How does a small helical protein hold on to a surface that mixes oily side chains with charged ones? That is the problem posed by this site on a DUF882 domain-containing protein from a marine sediment metagenome. Covering its leucines, isoleucines and aromatic rings can pay, but the acidic and basic groups among them need either water or a suitable partner.

The target sequence: MTEEQYKGLSNFGWNERDIKGRLLRDQIDRISNHFIKRLDLAITDAKQYHGRREGQFIVYDFTLDRHNPDGYHPRGRAADGAFRGLGFLESYIIIDRWRLGGFGIYPHTQPDRIIHIDNRGSFRASRWVRTKTEYKYDPIFFYEQLVFNRLLSD

The starting binder, 74 residues long: HKTDAEKYLIDLGSKAALKIIYTKAIVNKIPMSEEEISAIVRKGYDLGTEFYEQNKDNGPIDLDKHYEFLRERL

Structure prediction before any mutation:
């Protein structure tokens, strides 16, 4: 994406940093404009529905951490992060509403509630749970984990 | 093997189950055991699978009929 496109975002400031202190604008040439615009709309939706603070998206990575070279992160089509005040269940509801096709939860990273989001097509949608030891793609387990983690945090 | 689109259509049953659980346990704060939650999630998936299997050879899947099928049985 261009600097002009980045400045047009509602939820990412010019001096925005990820959790490791890295400037997001330093990697904008690698980030897909289409992906981040949809993510930006999803964050606005989260803020409108749950509150500005709760809907804030805390960035862990876009393109800078080590990722599978064939994956969505090196292509600028994925983000790892967390909605500040949302658990996995509410995060899933927002992300699924915006047709963001890849969504993974990382419960072993608690209390951070880290999620993965990407913009693979909605018909190529993939949902997973990363346990301490493996990726699990069983849809029943995924939906159970959304609910169990939400209820336990109460 | 099922395409990504077919998996999506089957998964709509699990999403319908999630909506029921969210409304009951989180919005209305009615207690649900882990066993009750797991049973509803599985039922939603099985119903989604059932609808797909019954209709996959009958032309394009009608999403309104799919939704109605789930609503009547969940």
């Amino acid at each position: 994406m261009t600097e002009e496109q980045y400045k047009g975002l509602s939820n990412f400031g010019w001096n925005e940093r990820d959790i490791k202190g890295r400037l997001l604008r330093d990697q904008i040439d690698r980030i897909s404009n289409h992906f981040i615009k949809r993510l930006d709309l999803a964050i606005t939706d989260a803020k409108q529905y749950h509150g500005r603070r709760e809907g804030q998206f805390i960035v862990y990575d876009f393109t800078l951490d080590r990722h599978n070279p064939d994956g969505y992160h090196p292509r600028g089509r994925a983000a790892d992060g967390a909605f500040r005040g949302l658990g996995f269940l509410e995060s899933y509801i927002i992300i699924d509403r915006w047709r963001l096709g890849g969504f993974g939860i990382y419960p072993h990273t608690q209390p951070d509630r880290i999620i993965h989001i990407d913009n693979r097509g909605s018909f190529r949608a993939s949902r997973w749970v990363r346990t301490k030891t493996e990726y699990k793609y069983d849809p029943i387990f995924f939906y159970e984990q959304l609910v169990f983690n939400r209820l336990l945090s109460d | 093997h099922k395409t990504d689109a077919e998996k999506y259509l089957i998964d709509l049953g699990s999403k319908a189950a999630l909506k029921i659980i969210y409304t009951k346990a989180i919005v209305n704060k009615i207690p649900m055991s882990e066993e009750e939650i797991s049973a509803i999630v599985r039922k939603g998936y099985d119903l989604g699978t059932e609808f797909y299997e019954q209709n996959k050879d009958n032309g394009p899947i009608d999403l309104d009929k799919h939704y109605e099928f789930l609503r009547e049985r969940l």

Two binder helices meet the site. Each step alters the incumbent, the best design so far, and is judged against it. All structures and effects described here come from computation, not from experiment.

## Step 1: position 18

Leu18, on the binder's first helix, rests against the target's Leu89, Tyr92 and Tyr143. What happens on changing leucine 18 to glycine?

Prediction: The design ranks far worse, and no reliable bound arrangement emerges. Glycine probably leaves a hole between those hydrophobic side chains and may also loosen the helix.

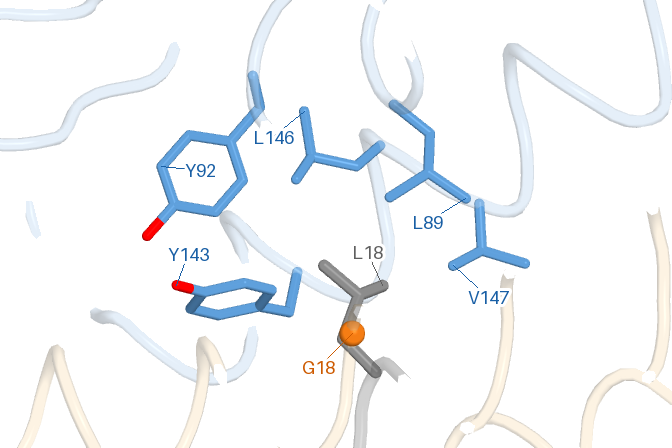
Leucine 18 to glycine near target Leu89, Tyr92 and Tyr143, with the old side chain gray, the new residue orange and the target's residues blue. In every panel, a dashed line is a polar contact in that particular model; the text goes by what most predictions agree on, which may be fewer bonds.

## Step 2: position 15

The binder's Lys15 forms a salt bridge with target Asp96 and lies against Tyr143, but also sits near the positive Arg127. How does lysine 15 to phenylalanine fare?

Prediction: The replacement is predicted to impair binding, and the binder's placement becomes uncertain. Losing the salt bridge likely costs more than is gained by removing the repulsion.

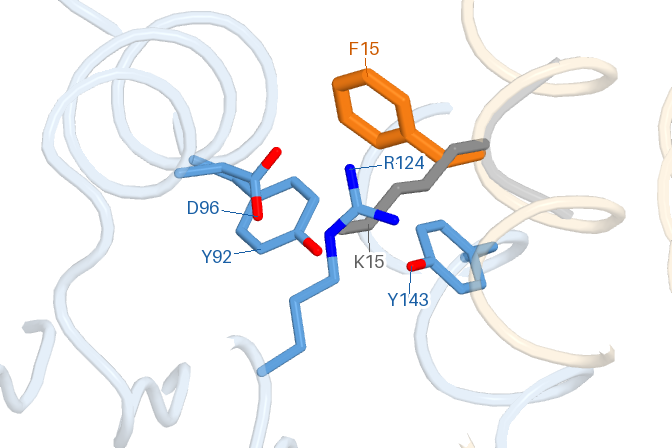
Lysine 15 to phenylalanine, with target Tyr92, Asp96, Arg124 and Tyr143.

## Step 3: positions 5 and 34

Binder Ala5 touches target Phe123, while Glu34, on the second helix, touches target Phe148. What follows from alanine 5 to serine together with glutamate 34 to isoleucine?

Prediction: The pair ranks worse. Ser5 only grazes Phe123, Ile34 still meets Phe148, and the binder's Tyr22 loses contact with target Glu90. A polar serine may suit the ring poorly, but the two effects cannot be separated.

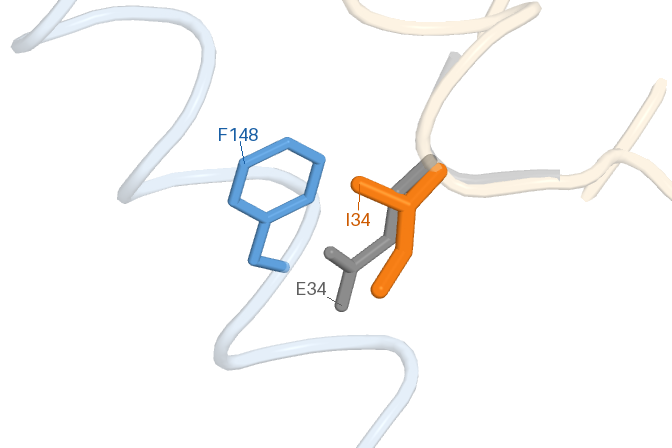
Glutamate 34 to isoleucine beside target Phe148.

## Step 4: position 11

Binder Asp11 lies against the target's Tyr143 and hydrogen bonds to it. Does the charge matter, if we change aspartate 11 to asparagine?

Prediction: This replacement is predicted to be damaging. Asn11 loses the hydrogen bond and hardly reaches Tyr143, and binder Tyr22 parts from target Glu90. A carboxylate is probably the better acceptor for the tyrosine hydroxyl.

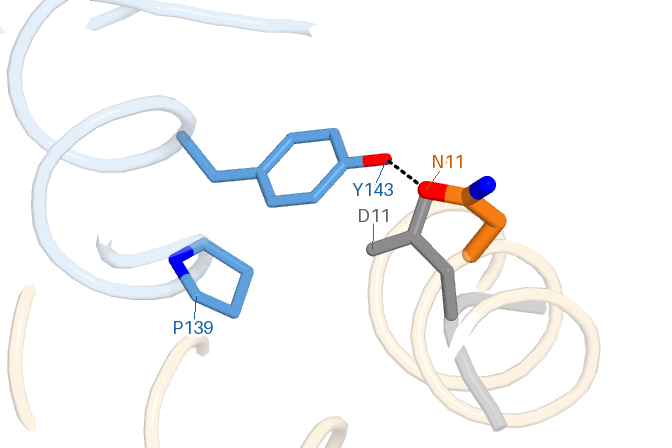
Aspartate 11 to asparagine, with target Pro139 and Tyr143.

## Step 5: position 25

Ala25, in the binder's first helix, only brushes target Leu151. What does alanine 25 to serine do?

Prediction: The design ranks much worse, with no dependable model of the complex. So faint a contact does not explain the loss. Serine may weaken the helix or bring a hydroxyl into nonpolar surroundings.

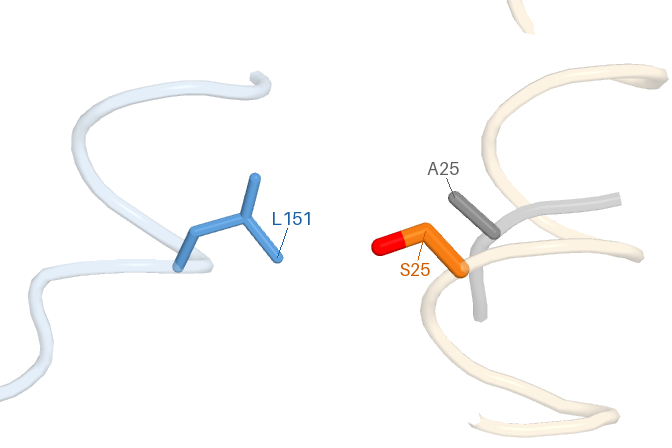
Alanine 25 to serine beside target Leu151.

## Step 6: position 15

Binder Lys15 pairs with target Asp96 and lies along Tyr143. Methionine is similarly long and flexible, but uncharged. What about lysine 15 to methionine?

Prediction: Binding is predicted to be impaired, and the docking is again unresolved. Since both a ring and a flexible neutral chain fall short, the positive charge facing Asp96 seems to be what matters.

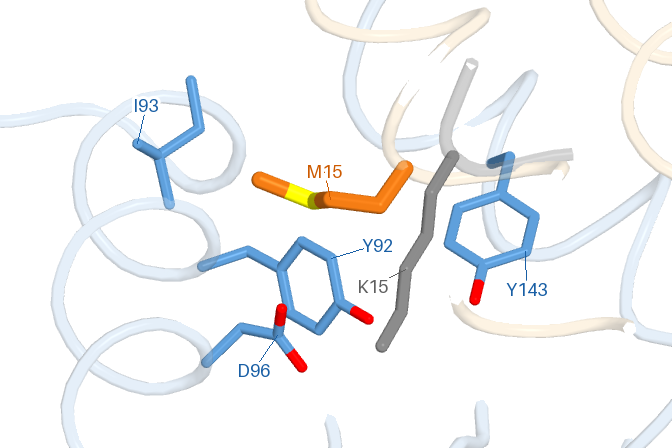
Lysine 15 to methionine, with target Tyr92, Ile93, Asp96 and Tyr143.

## Step 7: position 4

The binder's Asp4 sits against Phe123 and Arg124 in a target loop. What if we keep the charge and add a methylene, changing aspartate 4 to glutamate?

Prediction: The longer acid ranks worse. Glu4 touches the same residues, so the contacts offer no clear explanation. Its extra flexibility may be a cost with no return.

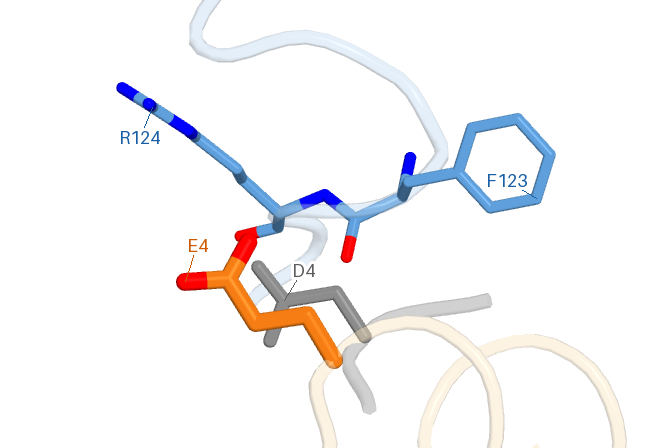
Aspartate 4 to glutamate, with target Phe123 and Arg124.

## Step 8: position 18

Return to binder Leu18, nestled against target Leu89, Tyr92 and Tyr143. How does leucine 18 to methionine compare?

Prediction: The replacement is predicted to impair binding, though less than glycine does. Met18 keeps the same partners. Taken together, the variants suggest that hydrophobic bulk is needed and that leucine's branched shape fits best.

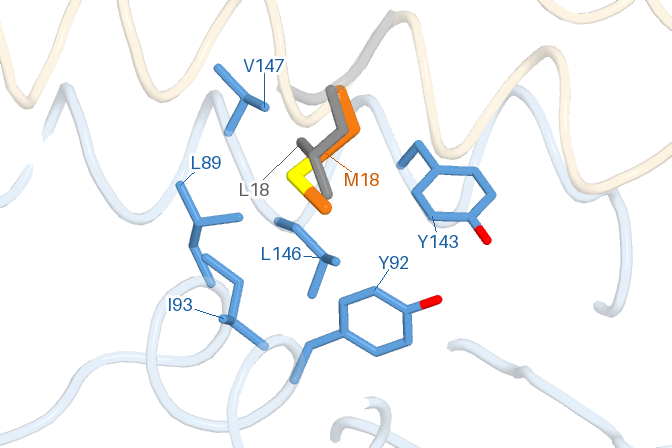
Leucine 18 to methionine among target Leu89, Tyr92, Ile93, Tyr143, Leu146 and Val147.

## Step 9: position 8

The ring of binder Tyr8 leans on target Phe123, in a loop that also carries Arg124. What comes of tyrosine 8 to aspartate?

Prediction: This design ranks worse. Asp8 still touches Phe123, but the binder's Asp4 no longer does. A small charged group is probably a poorer partner for phenylalanine than a ring is.

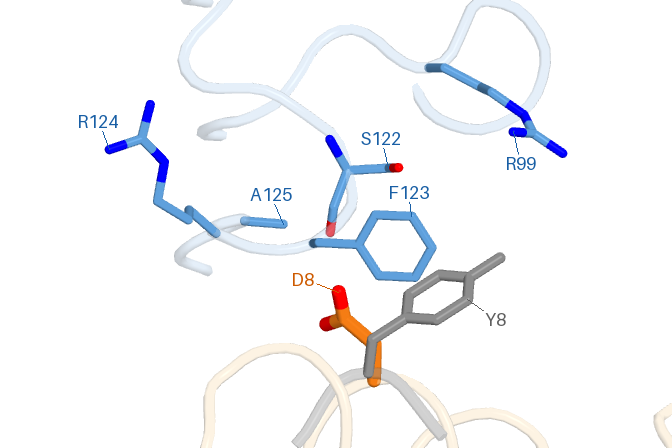
Tyrosine 8 to aspartate, with target Arg99, Ser122, Phe123, Arg124 and Ala125.

## Step 10: position 26

Ile26, on the binder's first helix, contacts target Arg150. What is the effect of removing one carbon, isoleucine 26 to valine?

Prediction: The trim is predicted to be damaging. Val26 still contacts Arg150, and binder Tyr22 even gains a hydrogen bond to target Tyr49. The contacts do not account for the decline, although valine may cover less of the arginine.

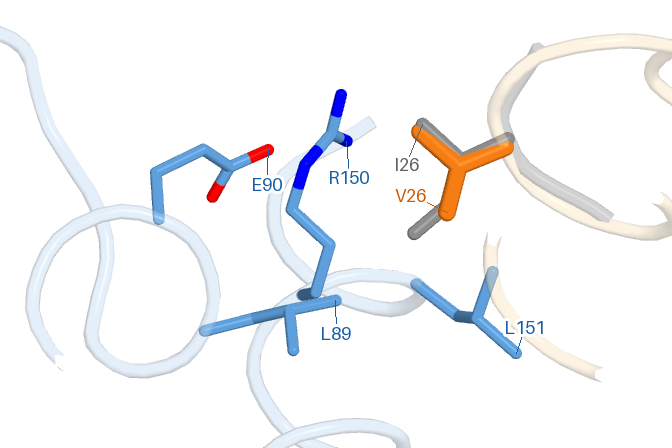
Isoleucine 26 to valine, with target Leu89, Glu90, Arg150 and Leu151.

## Step 11: positions 11 and 22

Binder Asp11 hydrogen bonds to target Tyr143, and binder Tyr22 lies across target Leu89, Glu90 and Ile93. How do aspartate 11 to methionine and tyrosine 22 to tryptophan fare together?

Prediction: A large impairment of binding is predicted, and the complex cannot be modelled with confidence. Methionine gives up the carboxylate, as asparagine does, and tryptophan may crowd its neighbours. Either or both could be responsible.

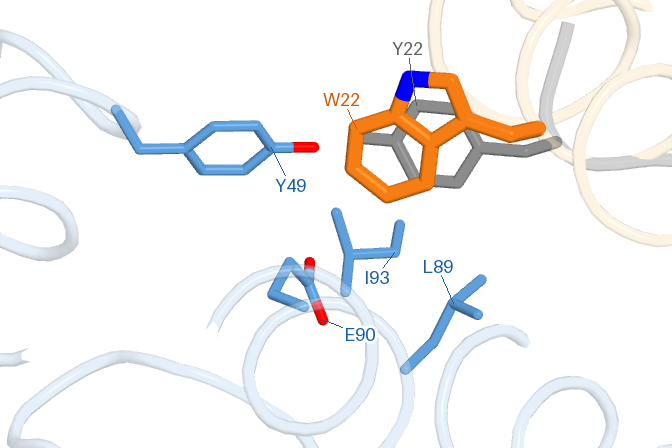
Tyrosine 22 to tryptophan, with target Tyr49, Leu89, Glu90 and Ile93.

## Step 12: position 21

The binder's Ile21 presses against target Val147. What happens with isoleucine 21 to alanine?

Prediction: The design ranks far worse, and where it would sit is unclear. Alanine presumably cannot reach Val147, and its smaller size may also weaken packing between the binder's own helices.

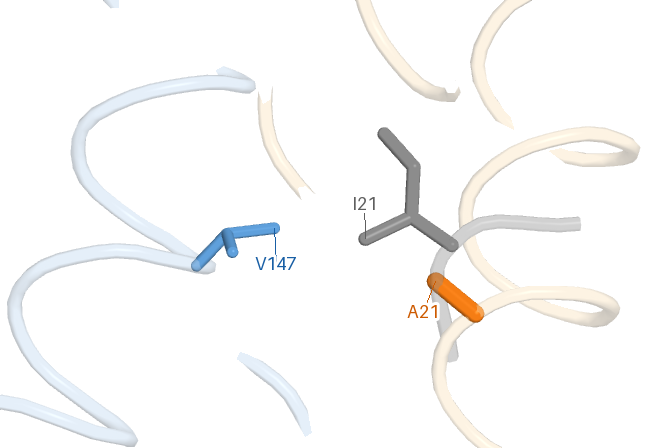
Isoleucine 21 to alanine beside target Val147.

## Step 13: positions 8 and 34

Binder Tyr8 meets target Phe123, and binder Glu34 meets target Phe148. What is the result of tyrosine 8 to histidine with glutamate 34 to glutamine?

Prediction: The pair is predicted to improve binding, and both replacements enter the incumbent. His8 and Gln34 keep their predecessors' partners, while binder Tyr22 loses target Glu90, so the contacts do not explain the gain. Histidine retains a ring, unlike aspartate, and glutamine removes a charge beside a hydrophobic group. Neither can be credited alone.

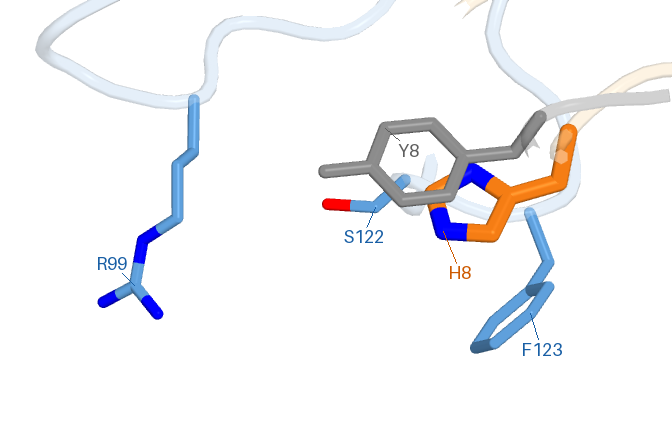
Tyrosine 8 to histidine, with target Arg99, Ser122 and Phe123.

## Step 14: position 14

Ser14, a small polar residue on the binder's first helix, touches target Tyr143. What does serine 14 to methionine bring?

Prediction: The design ranks better and becomes the incumbent. Met14 reaches Pro139 and Ile140 as well as Tyr143, probably covering hydrophobic surface that serine leaves open. The gain comes even though binder Lys15 sits closer to the like charge of target Arg127.

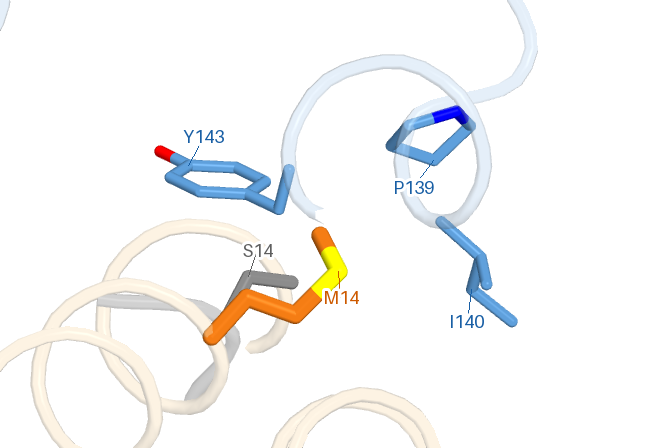
Serine 14 to methionine, with target Pro139, Ile140 and Tyr143.

## Step 15: position 34

The incumbent's Gln34 rests on target Phe148. What changes with glutamine 34 to valine?

Prediction: The replacement is predicted to be tolerated, ranking about the same, so glutamine stays. Val34 keeps the Phe148 contact, and binder Ala25 and Ile26 settle against target Leu151 without evident benefit. Every side chain tried here reaches Phe148, which suggests a permissive position.

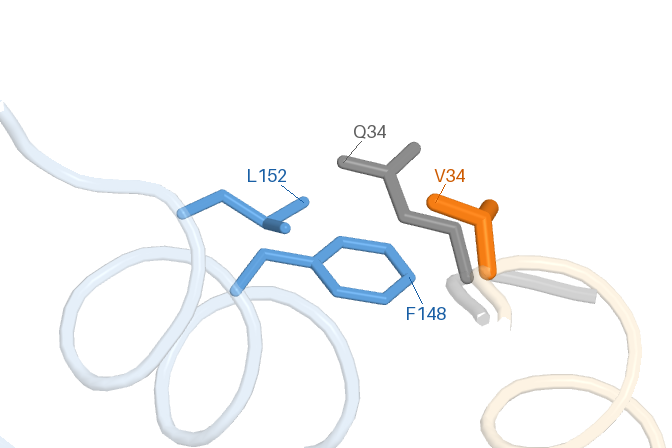
Glutamine 34 to valine, with target Phe148 and Leu152.

## Step 16: position 41

In the incumbent, Val41 on the second helix contacts target Ile140 and Tyr143. What follows from valine 41 to phenylalanine?

Prediction: The larger residue is predicted to be advantageous and is kept. Phe41 lies against Tyr143, Glu144 and Val147, giving up Ile140. Elsewhere, binder Asp4 gains a salt bridge with target Arg124, and binder Ile10 meets target Pro139. Binder Lys15 packs less closely on target Asp96 but keeps its salt bridge. The ring probably fills the space along the target helix more fully.

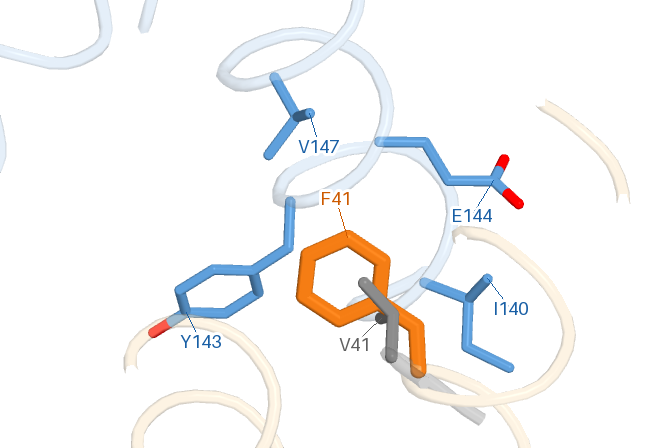
Valine 41 to phenylalanine, with target Ile140, Tyr143, Glu144 and Val147.

## What the target wants

The best design overall carries His8, Met14, Gln34 and Phe41. It ranks far better than the start, and its interface is modelled with confidence.

Its sequence: HKTDAEKHLIDLGMKAALKIIYTKAIVNKIPMSQEEISAIFRKGYDLGTEFYEQNKDNGPIDLDKHYEFLRERL

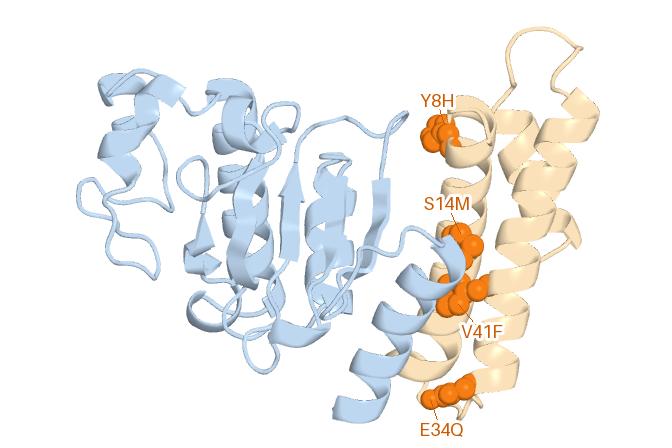
The whole final complex, with the target pale blue, the binder pale orange and the side chains that differ from the start as orange spheres.

The predictions favor a well-filled hydrophobic centre around the target's Tyr143 and Val147. On the binder, that means leucine at 18, isoleucine at 21, methionine at 14 and phenylalanine at 41. Binder Tyr22 covers target Leu89 and Ile93, while Ile37, Arg42 and Tyr45 line the target helix bearing Ile140 and Phe148, though none of these binder residues is tested alone.

Around that centre, the predictions favor specific charges. Binder Lys15 pairs with target Asp96, and binder Asp4 with target Arg124. Binder Asp11 hydrogen bonds to target Tyr143 and, in the final model, also pairs with Arg127. A ring appears to suit binder position 8, against target Phe123, and position 34 accepts either glutamine or valine.

The changes predicted to be worth avoiding are shrinking the binder's side chains at 18, 21 or 26, neutralizing 11 or 15, and placing serine at 25 or aspartate at 8. Even close substitutes, glutamate at 4 and methionine at 18, are disfavored, so exact shape appears to matter alongside chemistry.